# Reshaping a minibinder against an archaeal SCP2 domain

The target is an archaeal SCP2 domain-containing protein, possibly just one domain of it. Its site combines hydrophobic strand residues, several glutamates and neighboring loops, which a 66-residue minibinder covers with two helices.

Target sequence: MNLKNFLITLMSISLSEKSKKYVEKNKISKLFIDIKFFEETCTQIYEPFISIITNNDLKNWEKNEKVSMKNLTLYISDSFLKIFGKLDEYQLEIGGFLKKILILTNVEPIIKNICKTN

Starting binder: NVVEFPETMTEAEFKAGQRALRLRYMAALLAIRSSPDRTRERYKEARFDFFEHYARLEDAYERSQQ

Predicted structure:
């Protein structure tokens, strides 16, 4: 067994083949894993969200939890950690028909009803 | 599957479009959650659809303001 095939013991990143090609082609080196909040009437959604970090100022992310692989680092928001916890693996996929979208696929959005009392 | 957005768009139309997309997304997620066959794949399909349309609507609005 080649020692280079022995993965990192703490946390890992999994990219689909299409995601890997996309990240490489667009020279993406840093991603931010966060939460978007949507609210309409009685429905709230806590949506896992990925954004691309283009600013290399390390101070902005110095205190964030991070996960790294060759040429890619994920920075994890405190909000994500509070709501979804620390994941053993971060699975990324790319999709979209006319516009390419990266998503974290091993979590589901949380849906809450805020009008019910029971 | 392919939604076309108008070449010009007021802020009111943009906000209404965003709301329509959010309501569509919420309906889709609630239907999946209530289903006996709720799967990661069904959530993934709904999420890709929403994120793509939401981002394309925003891009169309930005272009209309230039």
């Amino acid at each position: 067994m080649n020692l280079k095939n022995f993965l990192i013991t703490l946390m890992s990143i999994s990219l689909s083949e299409k995601s890997k090609k996309y990240v490489e082609k667009n020279k993406i080196s840093k991603l931010f894993i966060d939460i978007k909040f949507f609210e309409e009437t009685c429905t709230q959604i806590y949506e896992p969200f990925i954004s691309i970090i283009t600013n290399n100022d390390l101070k902005n992310w110095e205190k964030n939890e991070k996960v790294s692989m060759k040429n890619l680092t994920l920075y994890i928001s405190d909000s994500f950690l509070k709501i979804f916890g620390k994941l053993d693996e971060y699975q990324l996929e790319i999709g979209g028909f006319l516009k390419k979208i990266l998503i974290l696929t091993n979590v589901e959005p949380i849906i809450k009803n805020i009008c019910k009392t029971n | 599957n392919v939604v076309e957005f108008p070449e010009t768009m007021t802020e009111a139309e943009f906000k209404a479009g965003q709301r329509a997309l959010r309501l569509r997304y919420m309906a889709a997620l609630l239907a999946i959650r209530s289903s006996p066959d709720r799967t990661r794949e069904r959530y993934k399909e709904a999420r890709f659809d929403f994120f793509e349309h939401y981002a394309r609507l925003e891009d169309a609005y930005e272009r209309s303001q230039q």

All structures are computed, and each effect comes from comparing predicted interfaces rather than from measurement. Each mutant is made from the current lead, initially the starting binder. Residues belong to the binder unless labeled as the target's.

## R40Q, F50M and A55G

Arg40 forms a salt bridge with target Glu108, Phe50 packs against target Phe38, and Ala55 meets target Lys99. The predicted verdict is reduced binding. Gln40 offers only a hydrogen bond, Met50 keeps its contact, and Gly55 nearly loses its partner. Weaker charge pairing and a helix-loosening glycine may both contribute.

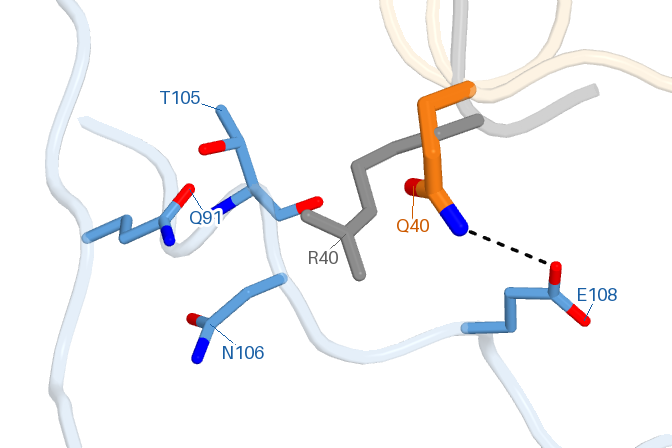
R40Q near target Asn106 and Glu108, with the old side chain gray, the new one orange and target residues blue. These views use one predicted model apiece and draw its polar contacts as dashes; a bond that most other predictions lack is treated as absent in the text.

## R19K, R22I and Y43I

Both arginines pair with target Glu40, Arg22 also touches target Phe38, and Tyr43 lies against target Glu108. Per the model, these replacements probably boost affinity. Both bridges disappear, but Ile22 retains target Phe38, Ile43 adds target Pro109, and Arg38 takes over from Arg40 in pairing with target Glu108. Compact hydrophobic packing may outweigh the lost bridges. This mutant becomes the current lead.

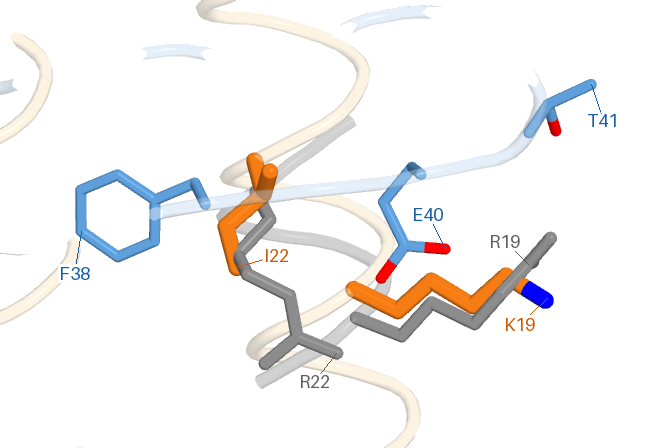
R22I and R19K beside target Phe38 and Glu40.

## K19E, L23I and R47K

Lys19 and Leu23 touch target Glu40, while Arg47 bridges to target Glu47 and hydrogen-bonds to the target's backbone. The modeled complex is likely looser than with the current lead. Ile23 and Lys47 keep similar contacts, but Glu19 brings negative charge beside target Glu40, making repulsion a plausible cause.

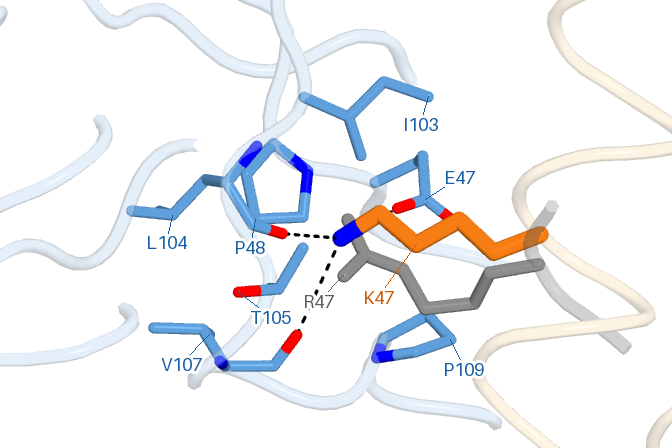
R47K among target Glu47, Leu104 and Val107.

## R38N, Y54S and R56F

Arg38 pairs with target Glu108, Tyr54 grazes target Phe38, and Arg56 rests on target Phe97. Think of this set as roughly neutral for predicted binding. None of the new residues holds a steady contact, so the old ones look dispensable, although new bonds from Lys19 and Arg47 may compensate. The lead stands.

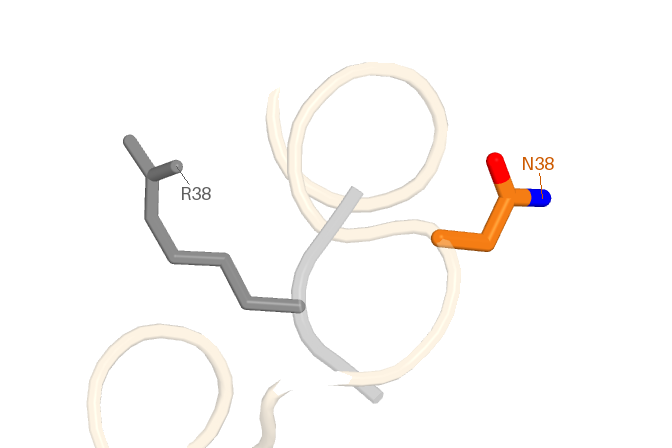
R38N with the old binder overlaid on the new pose, and no target residue near enough to draw.

## Y25K, K44H and A55N

Tyr25 packs against target Ile45 and hydrogen-bonds to target Glu47, Lys44 pairs with target Glu93, and Ala55 touches target Gly96. Predicted binding after these replacements is much weaker. Lys25 gains a salt bridge to target Glu47, His44 trades its bridge for target Thr105, and Asn55 meets target Lys99. Charge may be a poor substitute for the tyrosine ring.

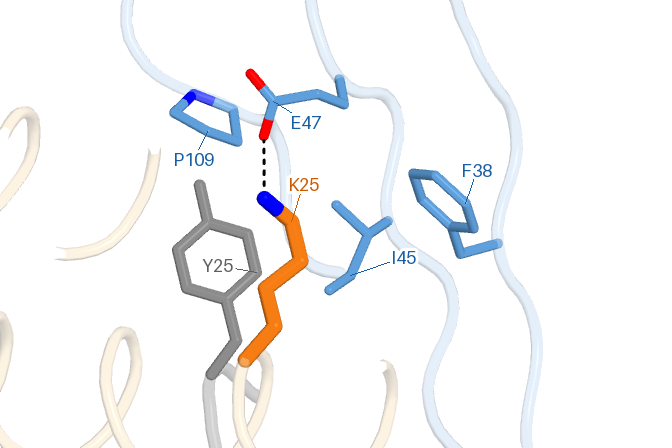
Y25K near target Phe38, Ile45 and Glu47.

## R47L, E52L and D59S

Arg47 bonds to target Glu47 and Leu104, Glu52 touches target Gly96, and Asp59 skims the same loop. The computed verdict is sharply reduced binding. The model cannot place this binder reliably. Leucine can make none of Arg47's side-chain bonds, a likely factor.

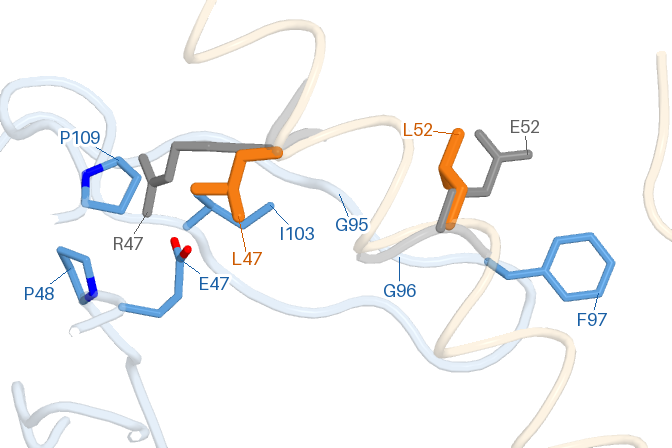
R47L and E52L overlaid on the earlier pose, near target Glu47 and Gly96.

## L29E, R33V and R47W

Leu29 and Arg47 pack against target Pro109, and Arg33 hydrogen-bonds to the backbone of target Ile111. Per the model, this trio probably lowers affinity greatly. No dependable arrangement emerges. Plausibly, tryptophan crowds arginine's polar niche while glutamate puts charge on a hydrophobic patch.

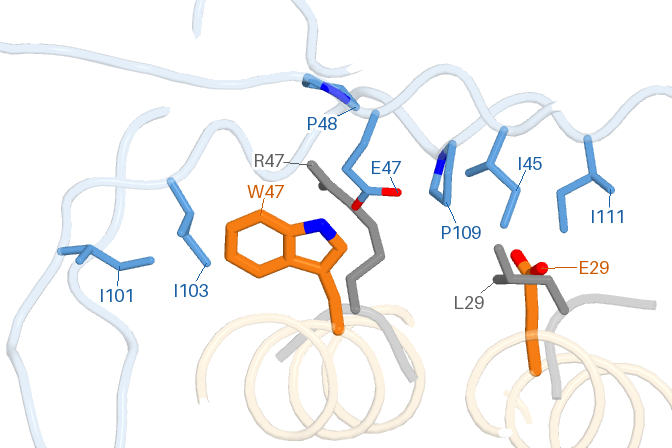
R47W and L29E near target Glu47, Pro109 and Ile111.

## I22L, L29H and D59F

Ile22 meets target Phe38, Leu29 meets target Pro109, and Asp59 brushes target Phe97 and Leu98. The modeled complex is likely about as tight as before. Leu22 adds target Glu40, His29 adds target Ile111, and Phe59 settles on target Leu98. Losses elsewhere may offset these gains, and the lead stays.

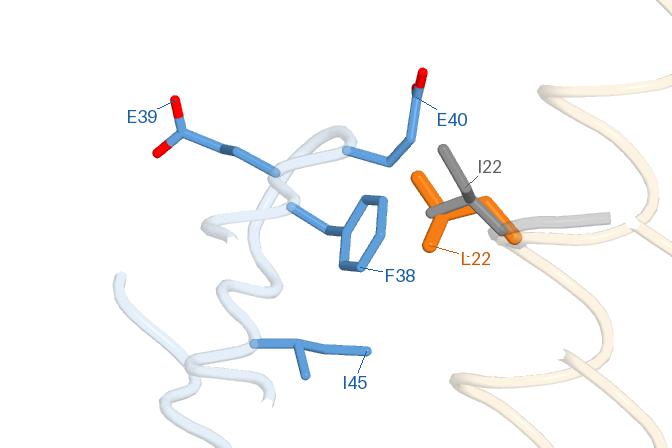
I22L beside target Phe38 and Glu40.

## K19Y, R40K and E52R

Lys19 touches target Glu40, Arg40 only grazes the target, and Glu52 lies against target Gly96. Think of these replacements as about neutral in the prediction. Tyr19 hydrogen-bonds to target Glu40, Lys40 remains marginal, and Arg52 adds target Phe97. These positions seem tolerant here, and nothing is carried forward.

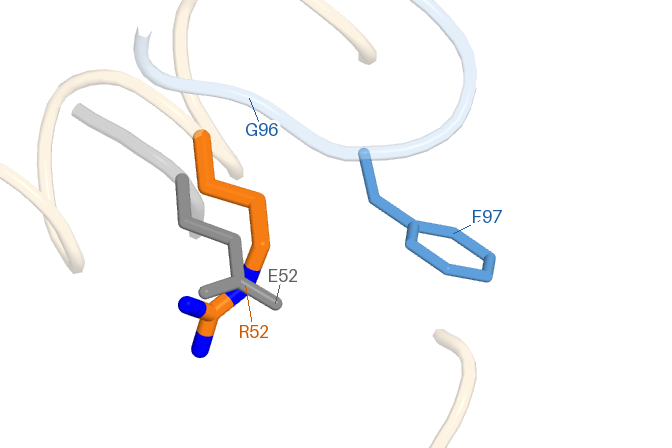
E52R beside target Gly96 and Phe97.

## Y25A, I43N and D59L

Tyr25 engages target Ile45 and Glu47, Ile43 covers target Glu108 and Pro109, and Asp59 makes little contact. Binding afterward is predicted to be far weaker. The binder's placement becomes uncertain, perhaps because alanine and asparagine strip hydrophobic surface from both helices.

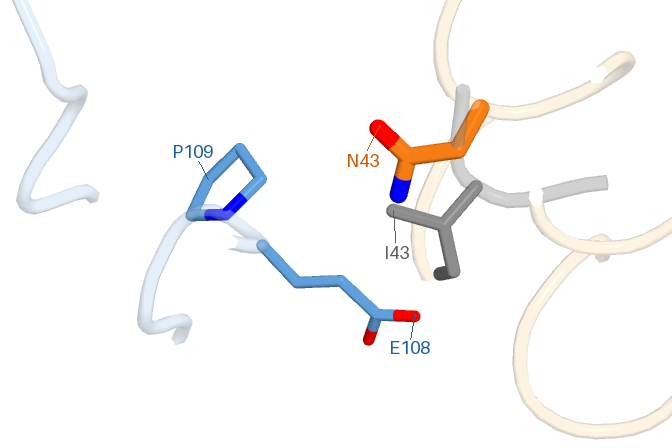
I43N near target Glu108 and Pro109.

## Y25R, F48W and F50M

Tyr25 sits on target Ile45 and Glu47, Phe48 on target Gly95 and Ile103, and Phe50 on target Phe38. The predicted verdict is greatly reduced binding. No trustworthy pose is found. Losing the Tyr25 ring is again suspect, though tryptophan may also be too large for its spot.

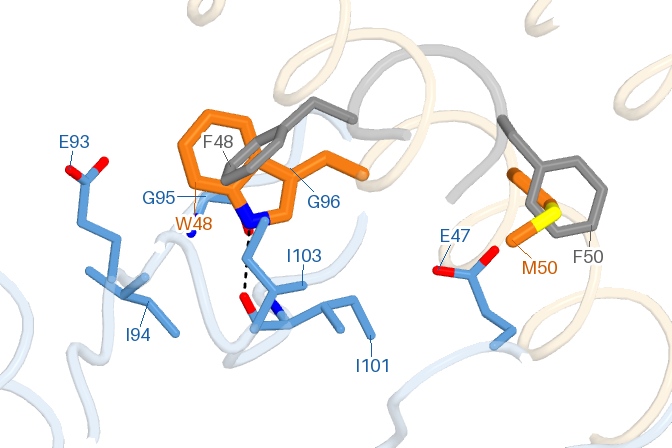
F48W and F50M, with target Glu93, Gly95 and Ile103.

## M9L, M26A and F51L

Met9 has no steady contact, Met26 spans target Phe38 through Glu40, Thr43 and Ile45, and Phe51 covers target Glu47, Ile101 and Ile103. Per the model, this combination probably raises affinity. Leu9 stays clear, Ala26 touches only target Thr43, and Leu51 exchanges target Ile103 for Phe49. Arg47 gains a backbone hydrogen bond to target Pro48. Smaller side chains may let the helices seat better, though no single replacement can be credited. This mutant becomes the current lead.

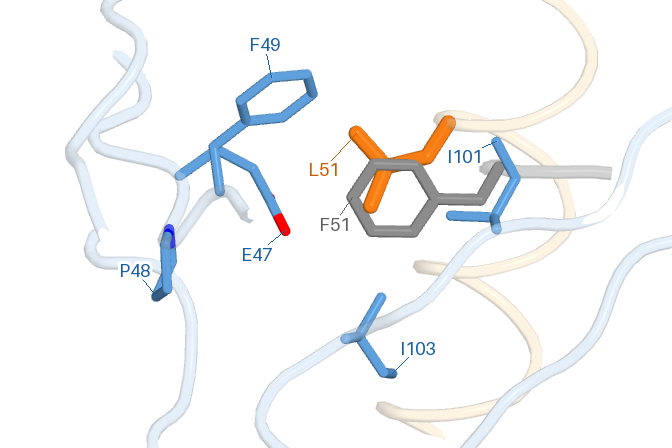
F51L among target Glu47, Phe49 and Ile101.

## R33E, L51Y and E52R

Arg33 grazes target Ile111, Leu51 packs against target Phe49 and Ile101, and Glu52 now hydrogen-bonds to the backbone of target Phe97, Leu98 and Lys99. The modeled complex is likely looser. Tyr51 adds hydrogen bonds, but Glu33 approaches the like-charged target Glu108, and Arg52 loses the backbone bonds. E52R may cost more now because the previous lead lacked those bonds.

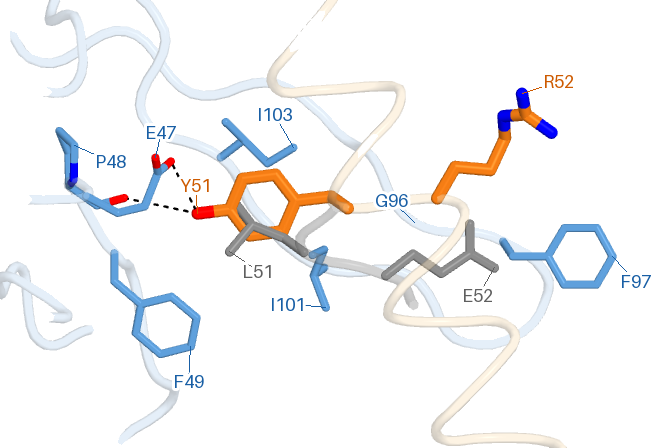
L51Y and E52R near target Glu47, Phe49 and Phe97.

## R33H, R47Y and F50Y

Arg33 is peripheral, Arg47 bonds to target Glu47, Pro48, Leu104 and Val107, and Phe50 meets target Phe38. Think of this set as a major downgrade to predicted binding. The model settles on no reliable complex, probably because tyrosine cannot reproduce arginine's network.

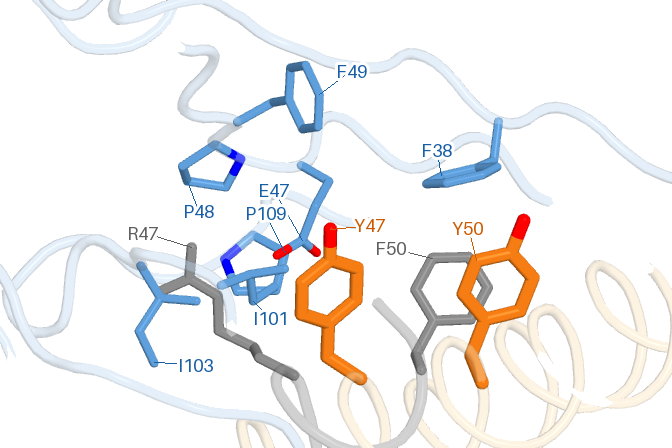
R47Y and F50Y near target Phe38, Glu47 and Pro48.

## S34K, I43R and H53N

Ser34 and His53 lack steady contacts, while Ile43 touches target Glu108. Expected binding after these replacements is about the same. Lys34 and Asn53 remain unengaged, and Arg43 adds a salt bridge to target Glu108. Giving up water may cancel that bridge's benefit. The lead is kept.

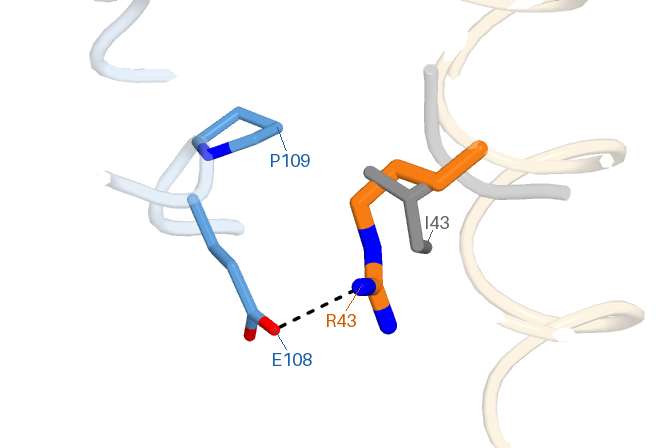
I43R beside target Glu108 and Pro109.

## R47I, F50M and L51Y

Arg47 holds its polar network, Phe50 touches target Phe38, and Leu51 meets target Phe49 and Ile101. The modeled verdict is severely reduced binding. Ile47 packs against target Ile103 and Pro109 but makes no polar bonds, Met50 keeps its partner, and Tyr51 reaches target Lys36. Packing apparently cannot replace the network.

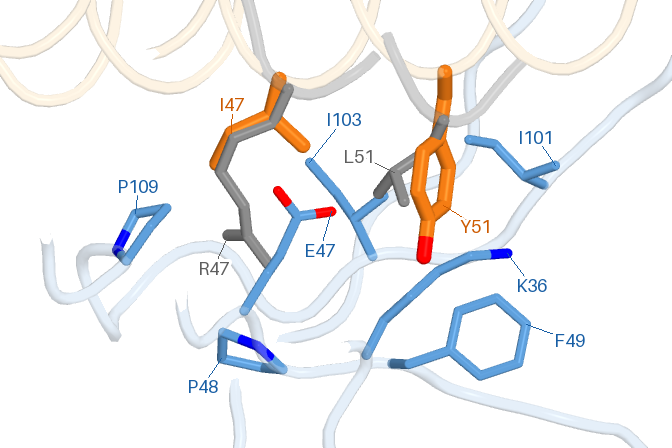
R47I and L51Y among target Lys36, Glu47 and Ile103.

## L23K, L29M and Y54H

Leu23, Leu29 and Tyr54 touch target Glu40, Pro109 and Phe38, respectively. Per the model, these replacements probably leave affinity about unchanged. Lys23 makes only slight contact, Met29 adds target Ile111, and His54 keeps its partner. These positions appear permissive, and the lead remains.

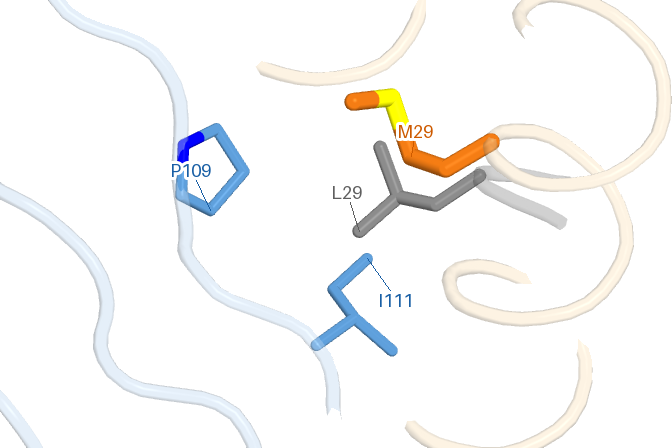
L29M near target Pro109 and Ile111.

## K19R, L30A and R47A

Lys19 touches target Glu40, Leu30 touches target Ile111, and Arg47 bonds to target Glu47 and nearby backbone. The predicted complex is likely looser than with the current lead. Arg19 restores a salt bridge, but Ala30 loses contact and Ala47 barely reaches the target. The drop is milder than in mutants with large uncharged residues at 47, perhaps because alanine removes bonds without crowding the site.

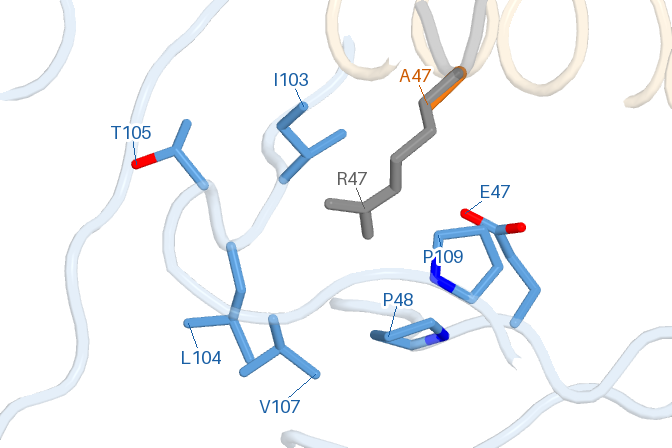
R47A near target Glu47, Pro48 and Ile103.

## What this target wants from a binder

The best design carries M9L, R19K, R22I, M26A, Y43I and F51L, and is predicted to bind better than the starting binder, with a confidently modeled interface.

Final binder: NVVEFPETLTEAEFKAGQKALILRYAAALLAIRSSPDRTRERIKEARFDFLEHYARLEDAYERSQQ

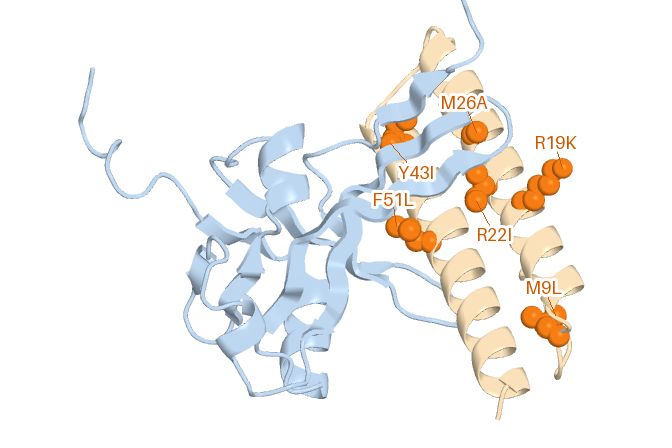
The final complex, with the target pale blue, the binder pale orange and replaced side chains as orange spheres.

Because replacements came in threes, individual preferences are inferences. The predictions most clearly favor Arg47, bonding to target Glu47 and the surrounding backbone, and Tyr25, combining ring packing with a hydrogen bond. Every mutant altering either loses predicted affinity. They also favor keeping Phe48 on the target's strands, Phe50 on target Phe38, Lys44 opposite target Glu93, Glu52 along the target's loop backbone, and alanine at 55.

Compact nonpolar residues at 22, 26, 43 and 51 suit the model, while 23, 29, 54 and 59 allow some variety. The predictions discourage acidic residues at 19 and 33, near target glutamates, and above all large uncharged residues at 47. An extra salt bridge does not guarantee a predicted gain.